Substitutions in a nanobody against an IclR-type helix-turn-helix protein

The starting design is a 124-residue nanobody, modelled against an HTH iclR-type domain-containing protein from Myxococcota, possibly a single domain of it.

Target: MTTHKRTTSEEAIALLGSVHELSRANLPIDLGVLAGRLGWGVGRVIRVLSHLEKKGLADRGRCRLSLAGLAVATMLEASRATAAA

Starting nanobody: QVQLQQSGGGLVQAGGSLRLSCAASGRTSSIVEMGWFRQAPGKEREFVGGILRSNGRITYADSVRGRFTISRDDAKATVYLQMNSLKPEDTAVYYCATLNEYPVGGYPVYDVIWGQGTQVTVSS

A model of the two together, with the target as the first chain:
Amino acid sequence: MTTHKRTTSEEAIALLGSVHELSRANLPIDLGVLAGRLGWGVGRVIRVLSHLEKKGLADRGRCRLSLAGLAVATMLEASRATAAA
Amino acid sequence: QVQLQQSGGGLVQAGGSLRLSCAASGRTSSIVEMGWFRQAPGKEREFVGGILRSNGRITYADSVRGRFTISRDDAKATVYLQMNSLKPEDTAVYYCATLNEYPVGGYPVYDVIWGQGTQVTVSS
């Protein structure tokens, strides 16, 4: 049984970014890898990934971003690169 | 490998309708999602909508929800974008896109394949 808990924008951005980085690097992606990268428990990864799926940004079964999720991730990456420069 | 061929587009008055088509050929079994993006002059390419192959789930950008409809014909590996109630703000080059999954060394690799683009111009 999944405990329902609200997901913050910061959590959604962090997970989306981590999936994007691993995908671009052609690295394996699974719940354990994501949990390790974010410093989260696996249950938190599942909750946030499910939130992204509900918004159409991720495909939870494949642990990957949708086309919509890729578009958001690319925009966020470009914004961060510009601000850091 | 997947190749995309887009058709449709053109000039239409505000309030009008257009239908875009995008036919995939080649290694179409690799496609896990098909969808549409658009790029207006001087703007970033933006997501319009997409449809997952596995369960048919459709996601729309908020700016087009209720006016645009995505459908697909799996037998033809073709995705359609029906655009109704068009506004001048919808003027853009529209790109079909596929998200593809390939097995490599025992794990999947993903890439995006883009169509050639089709101009849609909505006049006042």

Numbering is sequential along each chain, without an antibody scheme. The binder's F37, F47, L99 and V112 gather around the target's helical L67, and binder E33 hydrogen-bonds to that leucine's backbone. In CDR2, R57 hydrogen-bonds to the backbone of target E53 and K54, while CDR3 reaches target N26 and R64.

All structures and effects are computed, by comparing predicted interfaces, and none is measured. Each variant is made from the template, the best design so far, and compared with it. Substitutions always refer to the binder.

The first variant is G35S/R57H/V109S. G35 grazes target L67, V109 grazes target N26, and R57 makes the backbone bonds just described. The combination likely makes a far looser binder and is dropped. No reliable binding mode emerges. Histidine may fall short of arginine's reach, or serine may crowd position 35, but the effects cannot be separated.

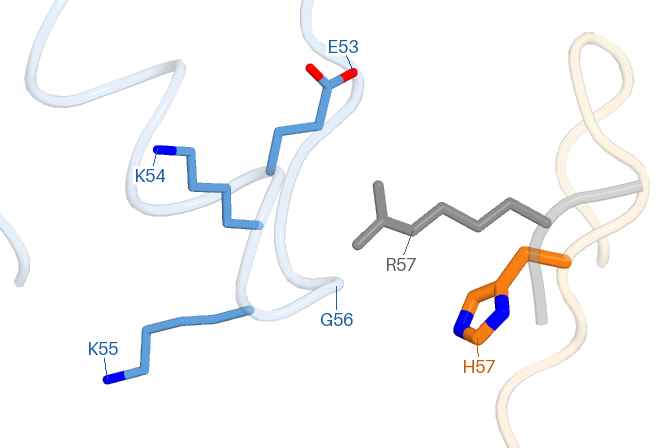
R57H near target E53, K54, K55 and G56, with the old side chain gray, the new one orange and target residues blue. Throughout, dashed lines are the polar contacts of just the one model drawn; the discussion ignores those that don't recur across predictions.

M34I/P108Q/V109R changes residues that only brush the target, at L67, R64 and N26 respectively. It is predicted to preserve affinity, so the template stays. The new side chains also make only glancing contact, which may explain the tolerance, and binder R57 loses its bond to target E53 at no evident net cost.

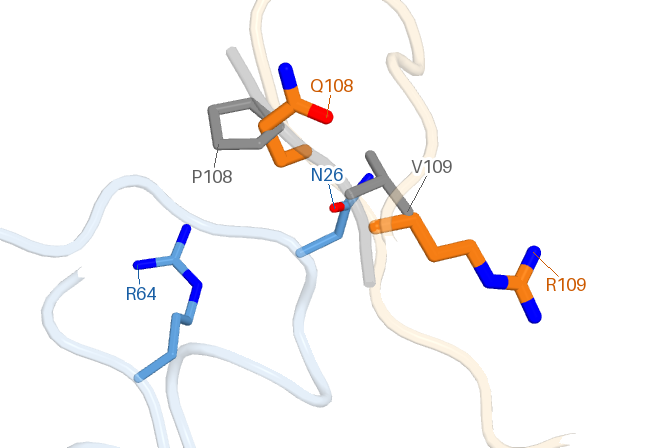
P108Q and V109R with target N26 and R64.

E33L replaces the CDR1 glutamate that rests against target S66 and L67 and bonds to the L67 backbone. In predicted binding, the template has a large advantage. The variant cannot be placed with confidence. Leucine's side chain cannot accept a hydrogen bond, so this site probably needs more than hydrophobic contact.

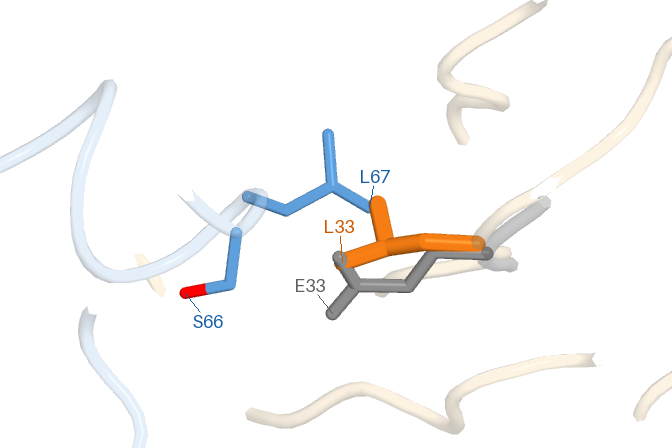
E33L, laid onto the template's pose, with target S66 and L67.

E33Y puts tyrosine in place of the same glutamate beside target S66 and L67. The computed effect on binding is strongly unfavorable, again with no dependable pose. Tyrosine can hydrogen-bond, but its bulky, neutral ring is probably a poor stand-in for a carboxylate at a backbone amide.

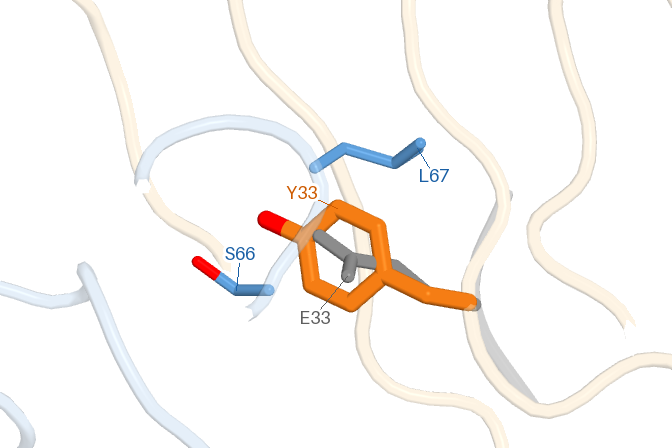
E33Y, laid onto the template's pose, with target S66 and L67.

R53L changes a CDR2 arginine that has no steady contact with the target. It likely makes a tighter binder, and it becomes the template. Leucine makes no steady contact either, so contacts do not explain the gain. Less positive charge near an arginine-bearing surface is one possibility.

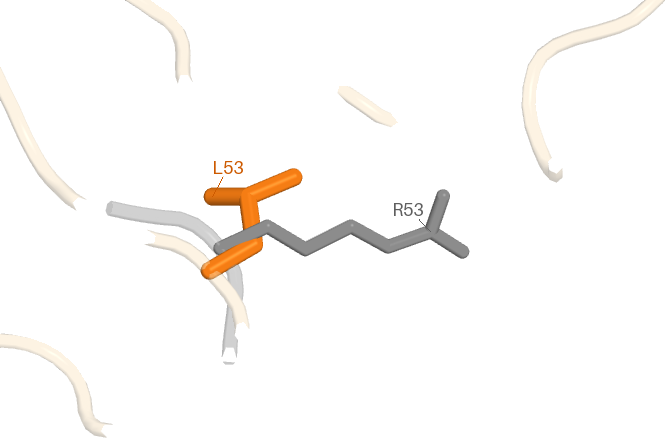
R53L, with no target residue close enough to be drawn.

L52R replaces the neighboring leucine, which just grazes target D59. It is predicted to enhance affinity and is carried forward. The arginine lies against D59, forms salt bridges with it and target E53, and hydrogen-bonds to the backbone of target A58. A long, positive side chain appears to use an acidic patch that leucine leaves unpaired.

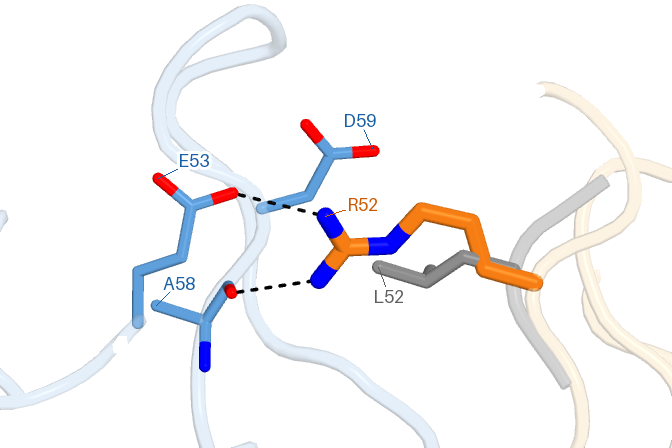
L52R with target E53, A58 and D59.

V112I enlarges a CDR3 valine that sits against target L67. The predicted advantage goes to the template. Isoleucine meets target L70 instead of L67, suggesting that even one extra carbon disturbs the fit around that leucine.

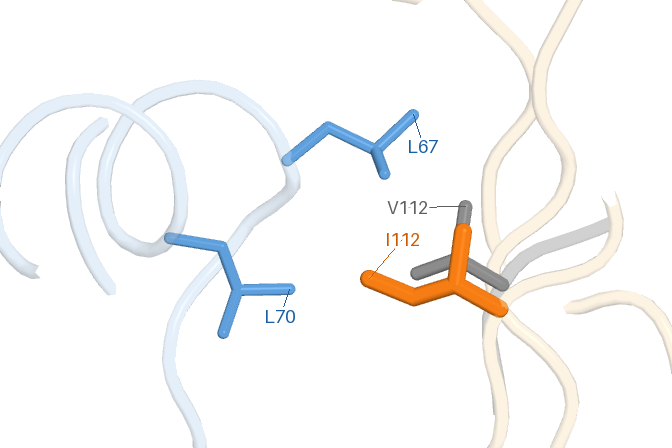
V112I with target L67 and L70.

L99V shortens another CDR3 residue touching target L67. Its computed effect on binding is strongly unfavorable, and the variant is dropped. No trustworthy pose remains to show why. In this template, the shorter, branched side chain may pack less well or shift the loop.

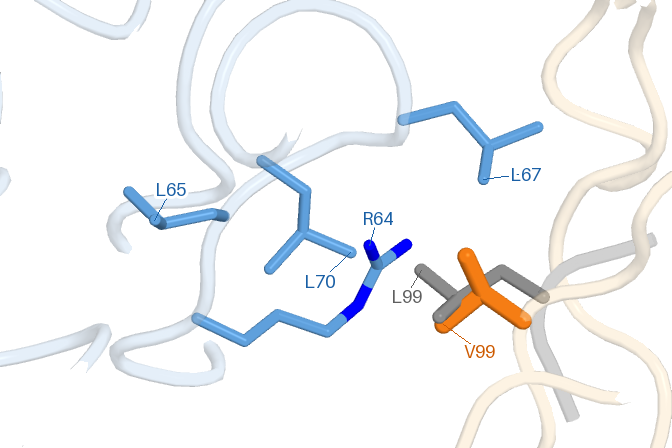
L99V with target R64, L65, L67 and L70.

S54D/L99V/D111P combines that substitution at the L67 contact with changes to S54, which skims target R62, and D111, which has no steady contact. The set likely makes a tighter binder, and all three enter the template. D54 forms a salt bridge with target R62, despite lying near the like-charged target D59. V99 touches target R64 and L67, while P111 still has no steady contact. Binder E33 gains a salt bridge to target R64, although binder R52 loses its bond to target A58 and comes close to target R62 and R64. Charge pairing or a proline-stiffened loop may contribute, but neither is isolated. The effect of valine at 99 evidently depends on the accompanying substitutions.

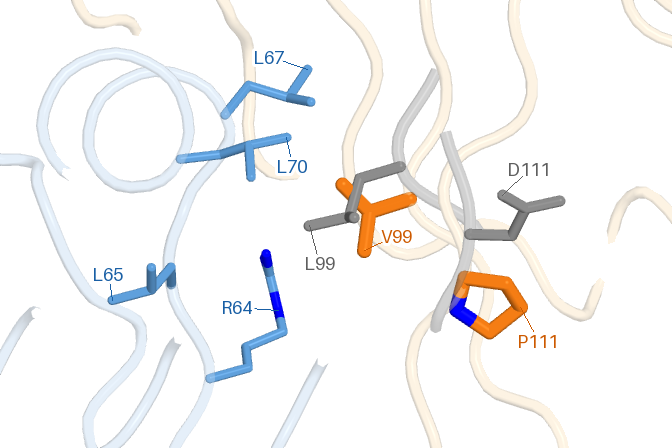
L99V and D111P with target R64, L65, L67 and L70.

Y110A removes the CDR3 ring lying against target R62 and R64. It is predicted to reduce affinity sharply and is not kept. Alanine still touches R64 but no longer R62, and binder E33 and V99 lose their salt bridge and packing, respectively, with R64. The tyrosine probably both covers these arginines and holds R64 in place for other partners.

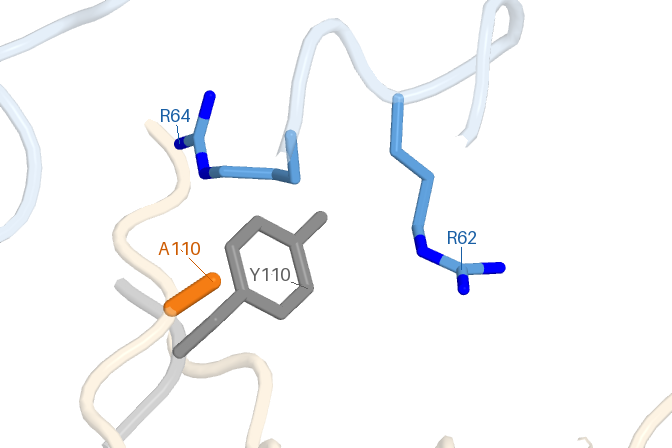
Y110A with target R62 and R64.

R52K/D54S/Y110R alters the residue bridging target E53 and D59, the aspartate paired with target R62, and the ring against target R62 and R64. Predicted binding favors the template by a wide margin, and the variant has no convincing pose. Removing an acid and adding a positive charge beside the target's arginines plausibly causes repulsion, though no single substitution can be blamed.

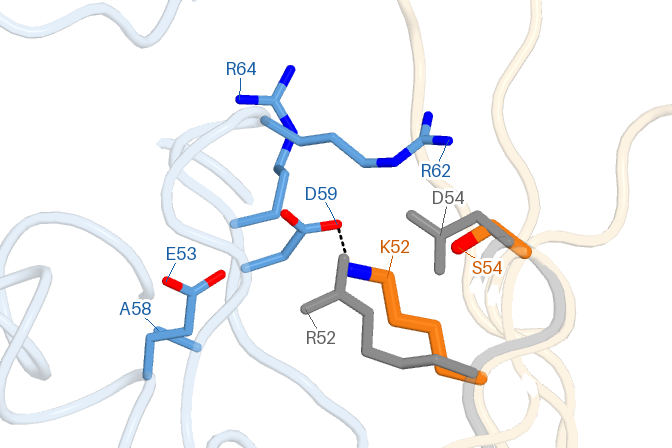
R52K and D54S with target E53, A58, D59, R62 and R64.

D54Q/E101S/Y110W replaces D54 and E101, both salt-bridged to target R62, along with the tyrosine beside it. The computed effect on binding is unfavorable, so the template stays. Q54 hydrogen-bonds to R62, S101 has no steady contact, and W110 touches both target arginines and bonds to the R62 backbone. Binder R52 loses its bridge to target D59, and binder Y107 its bond to target N26. The new hydrogen bonds may not repay the lost charge pairs, but tryptophan's own effect is unknown.

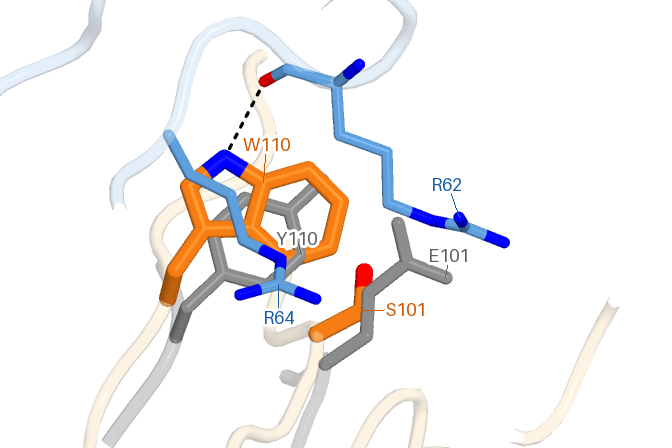
Y110W and E101S with target R62 and R64.

R52Q neutralizes the arginine that bridges target E53 and D59 while lying near target R62 and R64. It likely makes the binder neither tighter nor looser, and R52 stays. Glutamine hydrogen-bonds to R64, and binder D54 is no longer close to target D59. Lost attraction may be offset by relieved repulsion, so arginine's salt bridges appear dispensable in this template.

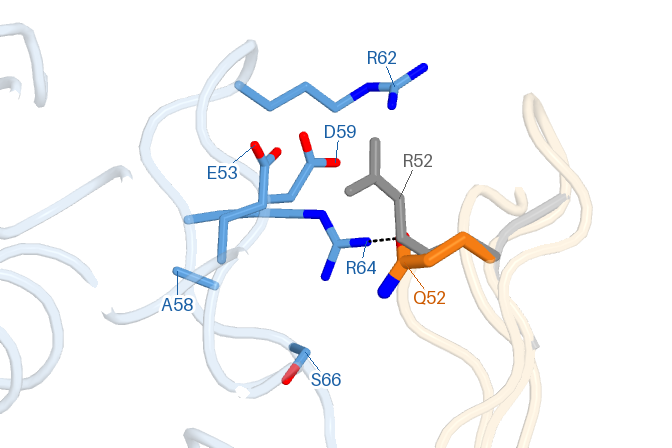
R52Q with target E53, A58, D59, R62, R64 and S66.

D54E/Y107F/V112I changes the aspartate paired with target R62, the valine against target L67, and a tyrosine that bonds to the target's N26 backbone and touches its L27 and P28. It is predicted to reduce affinity and is dropped. E54 keeps the salt bridge, F107 keeps only the P28 contact, and binder R52 loses its bridge to target D59. I112 again shifts to target L70. Since V112I alone is unfavorable in an earlier template, it is a plausible contributor.

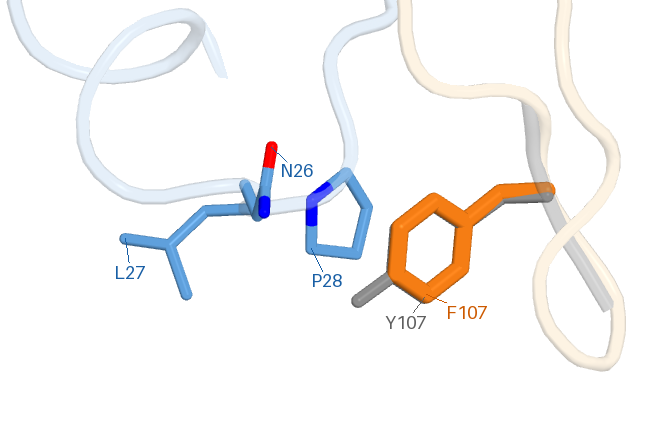
Y107F with target N26, L27 and P28.

T59H replaces a CDR2 threonine now only brushing target G56 and A68. In predicted binding it is a tie, and the template is unchanged. Histidine settles against G56, while binder R57 loses its backbone bonds to target E53 and K54. The gain and loss may cancel, or those bonds may contribute little.

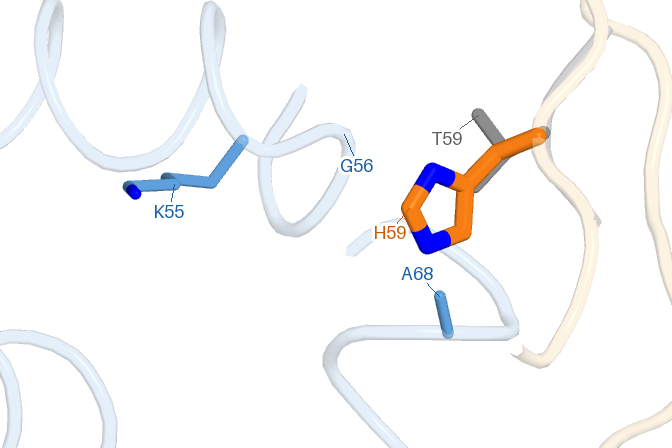
T59H with target K55, G56 and A68.

G35H adds a ring where glycine grazes target L67. The computed effect on binding is strongly unfavorable, with no credible pose, and glycine stays. Its lack of a side chain probably leaves room for L67, a reading that also fits the earlier variant containing G35S.

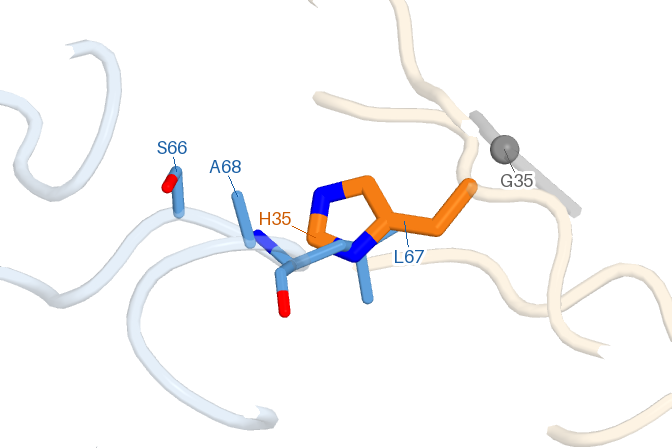
G35H, laid onto the template's pose, with target S66, L67 and A68.

Y107G removes the tyrosine that contacts target N26, L27 and P28. It likely leaves binding about as tight as the template's and is not adopted. Glycine only skims P28, but binder V104 now meets P28, and binder V109 meets both L27 and P28. The loop seems able to cover this patch with other residues.

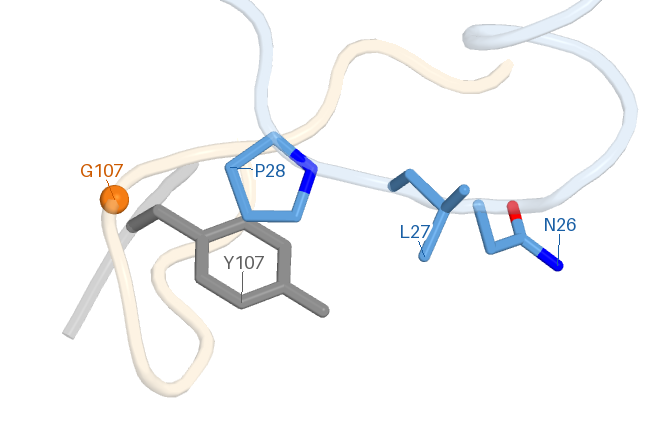
Y107G with target N26, L27 and P28.

V32Y/E33Y/V99Y introduces tyrosines where V32 touches target R62 and R64, E33 engages target R64, S66 and L67, and V99 touches target R64 and L67. It is predicted to reduce affinity greatly, and no reliable complex emerges. Crowding is plausible, but E33Y alone has a similar effect in the starting design, so the other rings cannot be judged.

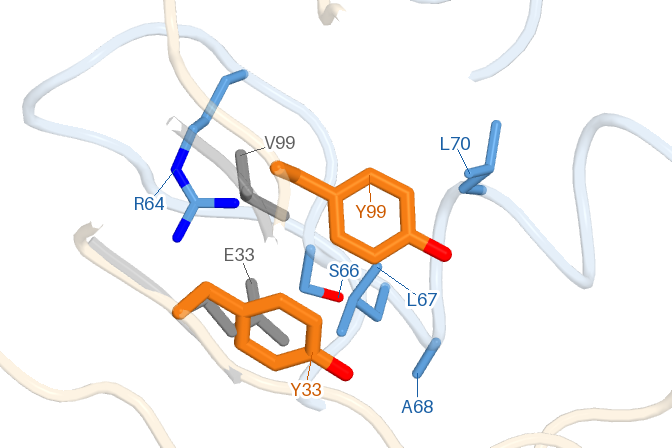
E33Y and V99Y, laid onto the template's pose, with target R64, S66, L67, A68 and L70.

The best design overall carries L52R/R53L/S54D/L99V/D111P. Its interface is confidently modelled, and it is predicted to bind far better than the starting design.

Final nanobody: QVQLQQSGGGLVQAGGSLRLSCAASGRTSSIVEMGWFRQAPGKEREFVGGIRLDNGRITYADSVRGRFTISRDDAKATVYLQMNSLKPEDTAVYYCATVNEYPVGGYPVYPVIWGQGTQVTVSS

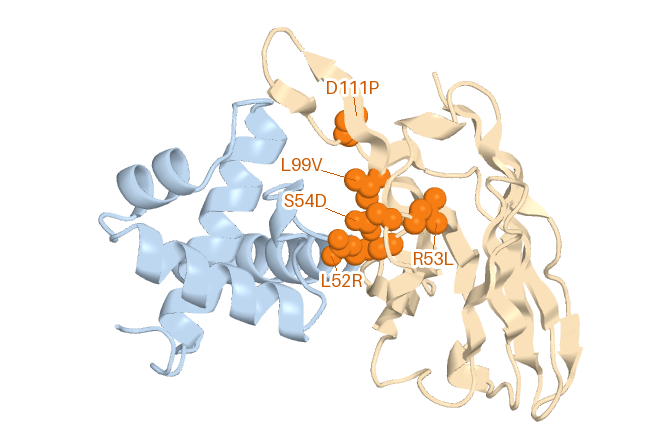
The final complex, with the target pale blue, the binder pale orange and side chains that differ from the start as orange spheres.

The predictions favor a snug hydrophobic pocket for target L67, built from binder F37, F47, A97, V99 and V112, with glycine at 35 and glutamate at 33 to meet the leucine's backbone. They disfavor leucine or tyrosine at 33, histidine at 35 and isoleucine at 112, and favor valine at 99 only together with S54D/D111P.

For target R62 and R64, the predictions favor an aromatic ring at binder position 110 and nearby acids at 33, 54 and 101, although the last two are never changed alone. Trimming that ring is disfavored, and adding positive charge there looks risky. Binder position 52 suits a long polar side chain, arginine or glutamine, and 53 does better with leucine than arginine. Binder positions 59 and 107 to 109 appear more forgiving, leaving the L67 pocket and the arginine patch as the contacts most worth preserving.